Mutations in a nanobody designed against a RelE/StbE family toxin

The starting design was a nanobody (VHH) modelled against a RelE/StbE family addiction module toxin from Pseudomonadota, possibly a single domain of that protein.

Target sequence: MAYSIQIKPSAQKDLLKLPPQNQTRLLDAIQTLSVNPRPSGIKKLQEHELYRLRVGDYRIIYAIQDQELLILVATIGHRKDVYRR

Starting nanobody sequence: QVQLVESGGGLVRPGGSLRLSCAASGSSFRIRMMGWYRQAPGKQRELVARINSGGSTKYADSVKGRFTISRDNAKNAVYLQMNSLKPEDTAVYYCNALVDEPFFTFYWGQGTQVTVSS

In silico complex, binder last:
């Protein structure tokens, strides 16, 4: 059973500002969520049922909608700059 | 919006070869990454190979040297050449694509069965 993934427009915009190697690394990590939405090492954030995945110096903030088999990526950014929009 | 259709699966003896194809169709989209996953009964779906728009590839260790992923950007298609097939390669193979429409969205195909048996 695999999840669909959508990336919020603001997160997409931030991702596209990164060097191509970092874009690929982050997209590979995001794609893994479609087959494992809760990988080891994620952190559940207390607000809005959001999760944080670490990829090097970057953070991916996402929501899981289990009934829809959907992952919504809300934020992609550097660890010191990641805030909820 | 985008549909992925796999083809090329089937039954083959150990040591044989198969070539999988996946074509993307739909309106007004760009494909940034395509790949193949597989799922054997009772196991999680796993990455087999992926190729991005720049031609960079990644393979699972279990298939490296035996499988080759390639893409045809004009046809929005991806191919998986599978050589030296083993019974352990038996699985449903799923096409996956990252599409730019207006959001980045990952799509799955319906899957094609590959069976490697004597």

All structures and binding effects are computational predictions, and none was measured. Residues are numbered sequentially along each chain, not by an antibody scheme.

The nanobody's CDR3 ran alongside the target's N-terminal strand, with Phe104 and Phe106 making backbone hydrogen bonds to target Ile7 and Ile5. Its Met33, Arg50, Asn52, Asn96 and Leu98 faced the target helix bearing Thr24, Leu27, Asp28 and Gln31. Framework residues Tyr37, Arg45 and Trp108 covered the area around target Val35. Each mutant was compared with the template, meaning the best design up to that point.

1. P102A and F106D, both in CDR3, together reduced predicted binding. Position 102 only grazed target Gln12 with either side chain. Asp106 kept the backbone bond to target Ile5 but lost the phenyl ring's contacts with Ile30 and Gln31. Putting a charge on this largely nonpolar patch was the likelier cause, although the mutations were not separated.

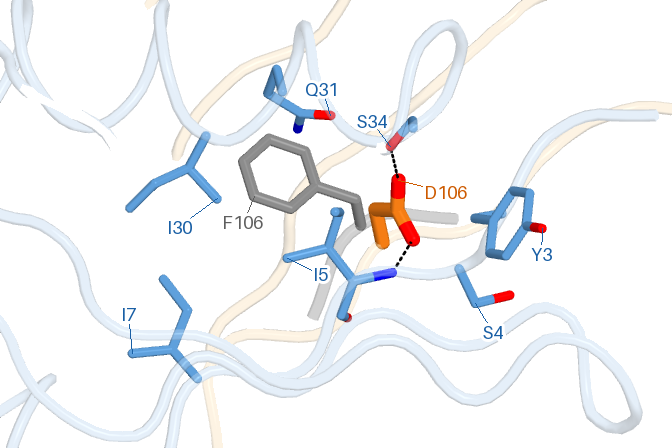
F106D near target Ile5, Ile30 and Gln31, with the old side chain in gray, the new one in orange and target residues in blue. Only one of the repeated predictions is pictured each time, with dashes for its possible hydrogen bonds; the discussion ignores those that don't recur across predictions.

2. With F103I and T105V in CDR3, predicted binding was essentially unchanged. Ile103 preserved the contact with target Pro9 and added Gln6, while Val105, like threonine, only skimmed target Ile5 and Gln6. Both positions appeared tolerant, and the template was retained.

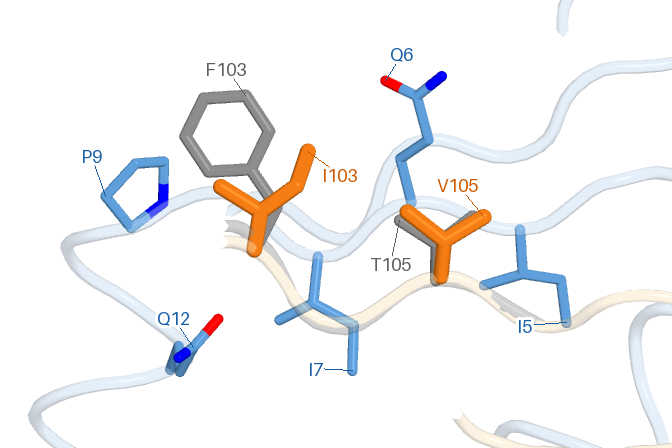
F103I and T105V beside target Ile5, Gln6 and Pro9.

3. Combining R50H in CDR2 with L98D in CDR3 produced a large predicted loss. The mutant could not be placed reliably, so its contacts were unknown. In the template, Arg50 formed a salt bridge with target Asp28 and Leu98 rested against target Leu27. Histidine is shorter than arginine and mostly neutral, and aspartate is a poor partner for leucine, so either could have contributed.

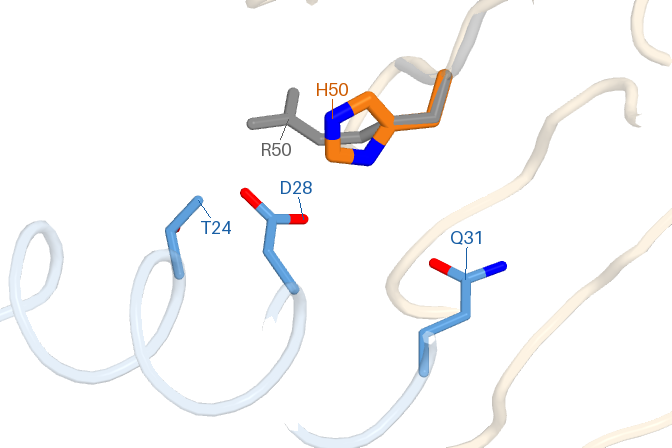
R50H, superimposed on the template's pose, near target Thr24, Asp28 and Gln31.

4. F104E, in CDR3, is expected to reduce affinity sharply. No dependable binding geometry emerged. Phe104 had sat among target Ile7, Gln12, Leu15 and Leu16, a mostly hydrophobic pocket between strand and helix, where burying a carboxylate would probably be costly.

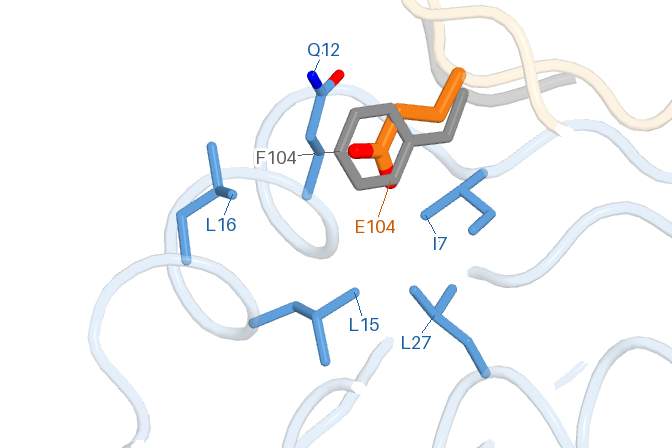
F104E among target Ile7, Gln12, Leu15 and Leu16.

5. P102G left predicted binding about the same and was not adopted. Proline and glycine both made only marginal contact with target Gln12, suggesting that the proline's ring and rigidity mattered little here.

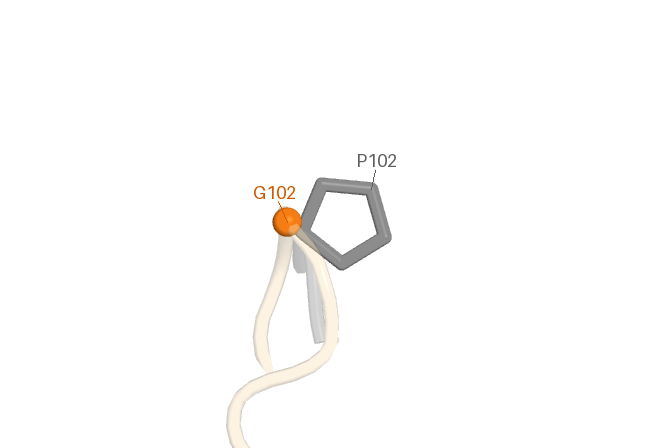
P102G, with no target residue close enough to be drawn.

6. For R50L alone, predicted binding was much weaker. The model again failed to settle on a position for the nanobody. Leucine cannot replace the salt bridge to target Asp28, and both mutants lacking Arg50 fared badly, which pointed to this charge pair as an anchor.

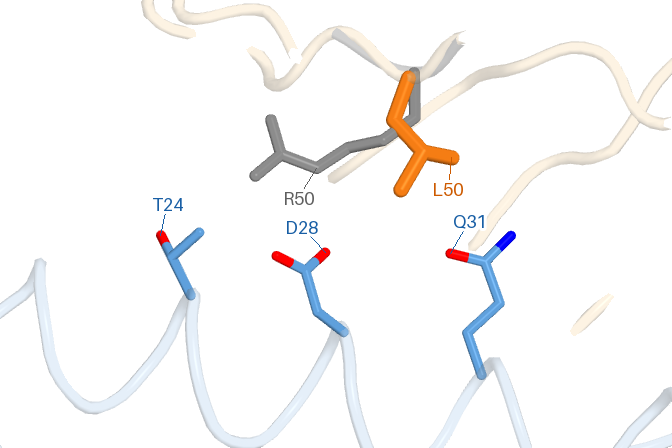
R50L, overlaid on the template's pose, near target Thr24, Asp28 and Gln31.

7. F103V with T105K gave a predicted gain, and this mutant became the template. Val103 gave up the contact with target Pro9 and only brushed Ile7 and Gln12. Lys105 had no persistent partner, where threonine had lightly touched target Ile5 and Gln6. The contacts did not explain the gain, and neither mutation could be credited alone.

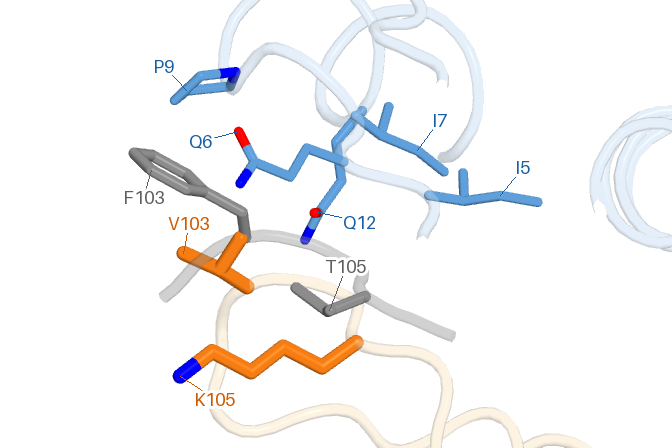
F103V and T105K beside target Gln6, Ile7, Pro9 and Gln12.

8. F104W is expected to enhance affinity, and it was carried forward. Like phenylalanine, Trp104 lay against target Ile7, Gln12, Leu15 and Leu16, though it lost contact with Leu27 and a backbone-mediated bond to Gln12. Hydrogen bonds absent from the previous template joined nanobody Trp104, Phe106 and Trp108 to the backbone of target Ile7, Ile5 and Tyr3, respectively. Nanobody Lys105 also reached target Gln6, while Arg32 lost a bond to target Gln23. The larger ring may have seated CDR3 better along the strand.

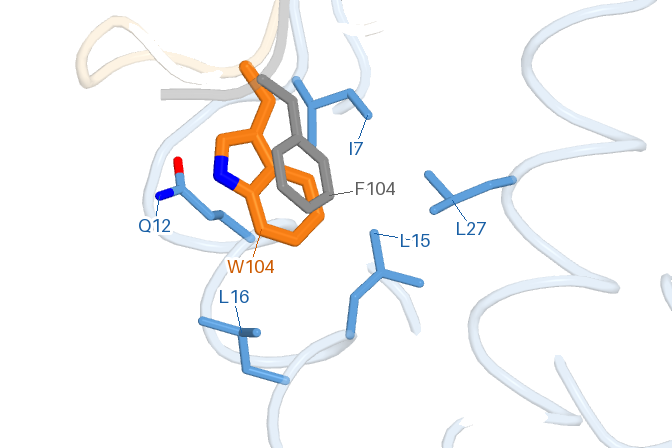
F104W among target Ile7, Gln12, Leu15, Leu16 and Leu27.

9. Predicted binding was reduced by R32Q in CDR1. Arg32 had made glancing contact with target Leu16 and Gln23, whereas the shorter, neutral glutamine made none consistently. Nanobody Trp108 also lost contact with target Ser34. Arginine's reach or charge may have helped, but such faint contacts offered only a partial explanation.

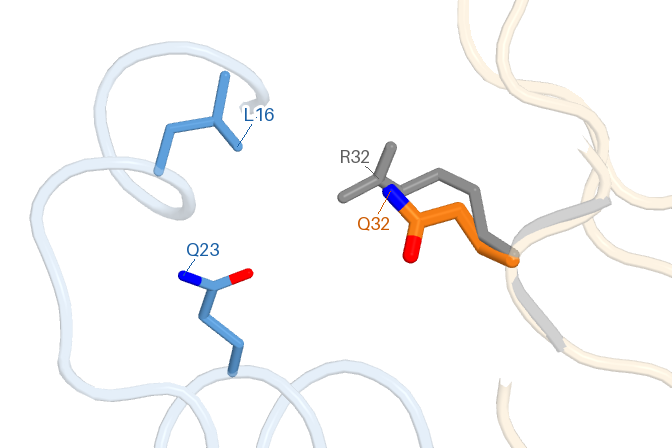
R32Q near target Leu16 and Gln23.

10. W104V caused a large predicted loss. Valine kept the backbone bond to target Ile7 and still touched Ile7 and Gln12, but no longer reached Leu15 or Leu16. New contacts from nanobody Arg32 to target Gln23 and from Phe106 to target Ile30 did not compensate. A small hydrophobic side chain apparently left the pocket underfilled.

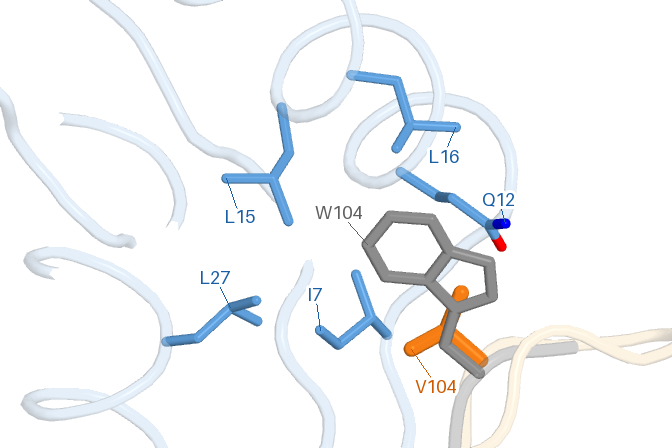
W104V among target Ile7, Gln12, Leu15 and Leu16.

11. With L98Y, predicted binding was far weaker. Leucine had simply leaned on target Leu27, whereas tyrosine contacted both Leu27 and Gln31 and hydrogen bonded to their backbone. Nanobody Trp104 and Phe106 also gained contacts, with target Leu27 and Ser34, respectively. These additions did not account for the loss, though the bulky, hydroxyl-bearing ring may have strained the fit against the helix.

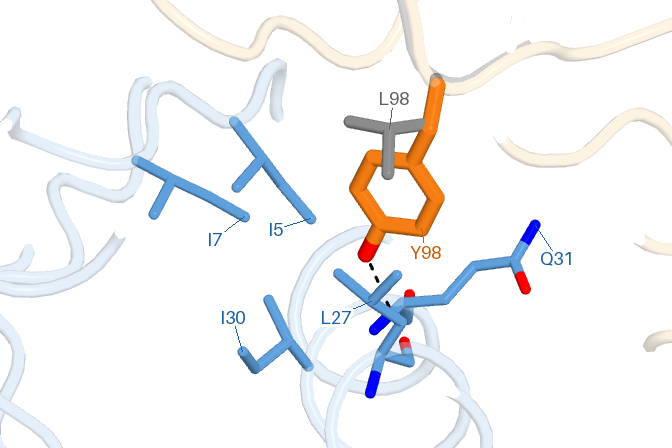
L98Y near target Leu27, Ile30 and Gln31.

12. M33R in CDR1 improved predicted binding and joined the template. Arginine preserved methionine's contact with target Leu27 while adding a salt bridge to Asp28 and a hydrogen bond to Gln31. Its aliphatic stem and charged tip seemed well matched to a helix face where nonpolar, acidic and amide groups lie together.

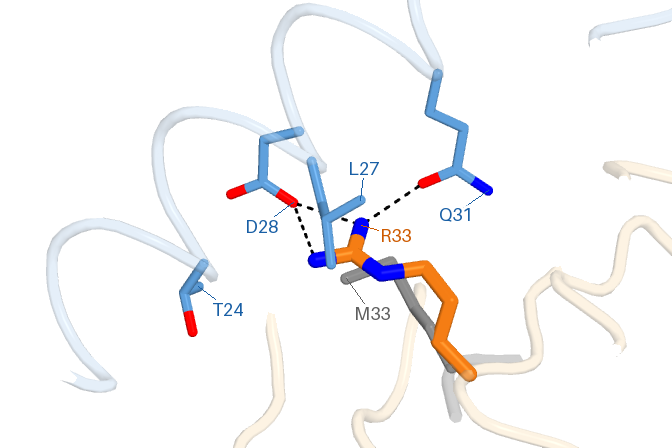
M33R facing target Leu27, Asp28 and Gln31.

13. W104Q is expected to reduce affinity greatly. Glutamine maintained the backbone pairing with target Ile7 but, like valine, lost contact with Leu15 and Leu16. The hydrogen bond to target Gln12 present in this template also disappeared. Strand pairing thus seemed insufficient without a large nonpolar group in the pocket.

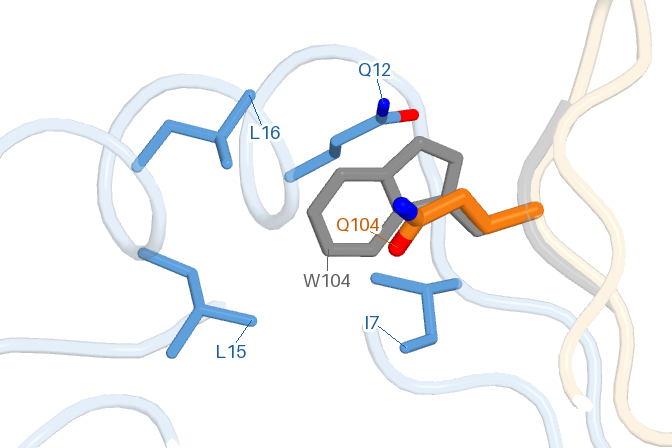
W104Q among target Ile7, Gln12, Leu15 and Leu16.

14. K58Q in CDR2, together with P102Y, led to a large predicted loss. Gln58 lacked lysine's slight contact with target Asp28, while the Tyr102 backbone gained a hydrogen bond to target Gln12. Nanobody Tyr37 gained a bond to target Gln31 but left Val35, and Trp108 lost its bond to the backbone of target Tyr3. Less positive charge near Asp28 or a shifted framework could have been responsible, but neither mutation was tested alone.

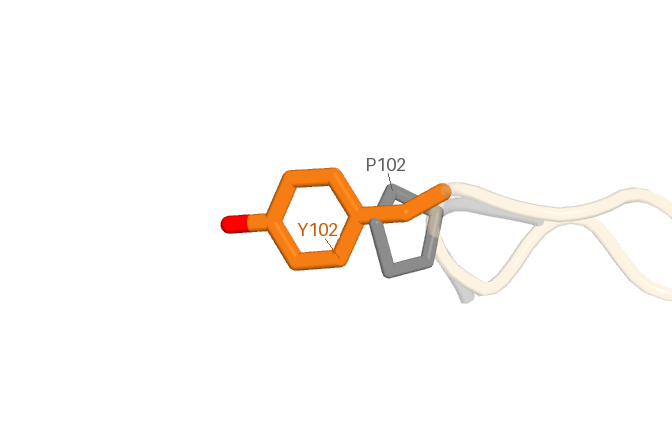
P102Y, with no target residue near enough to be shown.

15. Predicted binding was weaker with R33Y and P102K. Tyr33 covered target Leu27, Asp28 and Gln31, but replaced the Asp28 salt bridge with a neutral hydrogen bond and no longer hydrogen bonded to Gln31. The Lys102 backbone bonded to target Gln12, and nanobody Tyr37 and Asn96 gained contacts with target Gln31. Losing the charge pair was a plausible cause, though an effect of Lys102 could not be excluded.

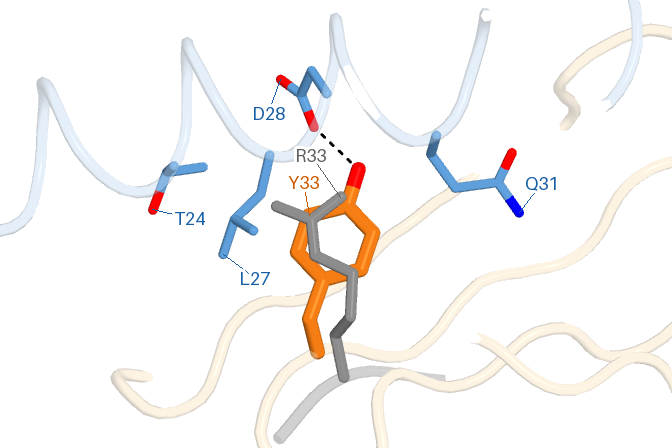
R33Y facing target Leu27, Asp28 and Gln31.

16. N96Y in CDR3 reduced predicted binding. Tyrosine kept asparagine's hydrogen bond to target Gln31 and also pressed against that residue, and nanobody Tyr37 gained a bond to it as well. The contacts gave no clear reason for the loss, although the ring may have crowded this polar site.

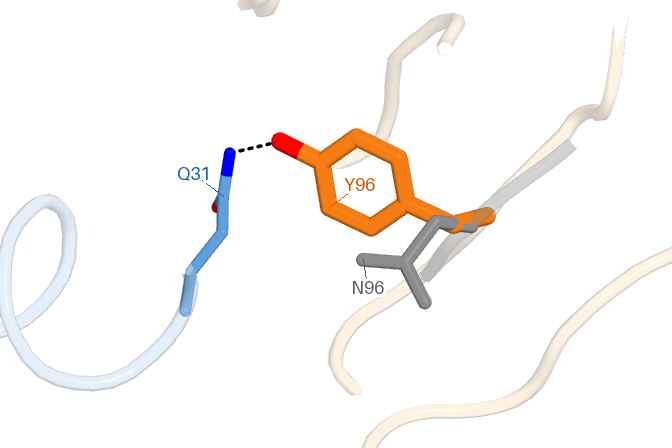
N96Y beside target Gln31.

17. The reversion W104F resulted in a predicted loss. Phenylalanine reproduced tryptophan's contacts with target Ile7, Gln12, Leu15 and Leu16, and nanobody Pro102 and Val103 gained contacts with target Gln12 and Pro9, respectively. The contacts alone did not explain the difference, but tryptophan had now been favored in two backgrounds, perhaps because it filled the pocket more fully.

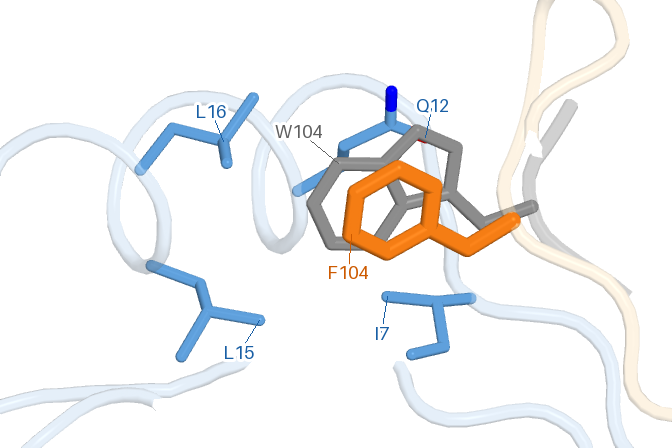
W104F among target Ile7, Gln12, Leu15 and Leu16.

18. R33P greatly weakened predicted binding. Proline scarcely reached target Leu27 and lost both the salt bridge to Asp28 and the hydrogen bond to Gln31. Nanobody Trp104 gained a bond to target Gln12, while Trp108 lost contact with target Ser34. Proline may also have distorted the local backbone.

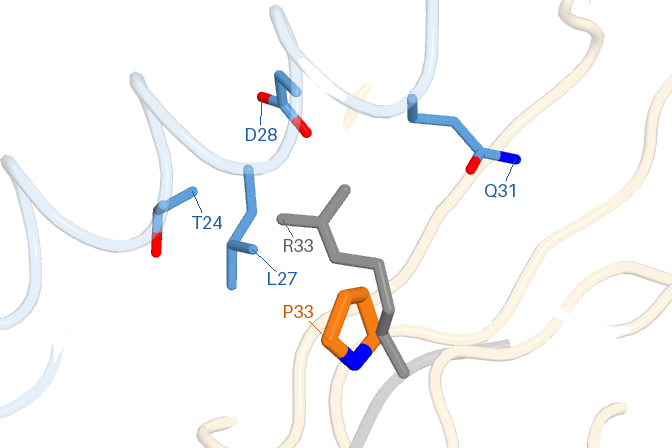
R33P facing target Leu27, Asp28 and Gln31.

The best design overall was mutant 12, which carried M33R, F103V, F104W and T105K. Its predicted binding was much stronger than that of the starting design, and its interface was modelled with confidence.

Final nanobody sequence: QVQLVESGGGLVRPGGSLRLSCAASGSSFRIRRMGWYRQAPGKQRELVARINSGGSTKYADSVKGRFTISRDNAKNAVYLQMNSLKPEDTAVYYCNALVDEPVWKFYWGQGTQVTVSS

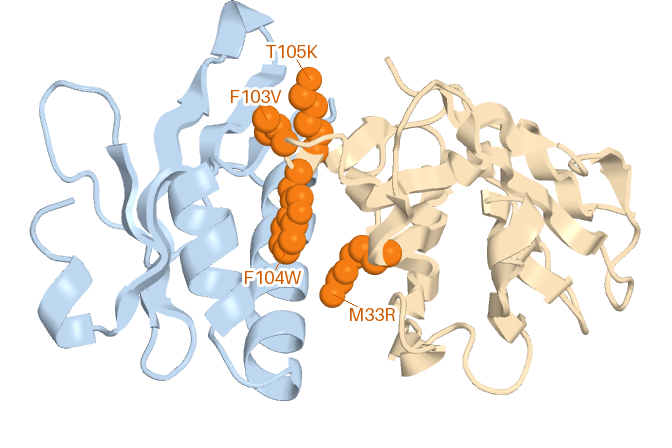
The final complex, with the target in pale blue, the nanobody in pale orange and side chains that differ from the start as orange spheres.

The predictions favor a binder that pairs its CDR3 backbone with target Ile5 and Ile7 and fills the pocket at target Ile7, Gln12, Leu15 and Leu16 with a large aromatic side chain. At nanobody position 104, tryptophan was preferred to phenylalanine, and valine, glutamine and glutamate were strongly disfavored. Phe106 against target Ile5 also appears worth keeping, on less direct evidence. Framework Tyr37, Arg45 and Trp108 completed the interface around target Val35 but were never varied.

On the helix, the predictions favor arginines at nanobody positions 33 and 50 for target Asp28, leucine at 98 against target Leu27, and the compact, polar Asn96 at target Gln31. Arg32 was preferred to glutamine at the edge, while positions 103 and 105 accepted several side chains and 102 accepted glycine. They argue against removing positive charge near Asp28, placing acidic groups on hydrophobic patches, or introducing proline at 33 or tyrosine at 96 or 98, where additional contacts accompanied weaker predicted binding.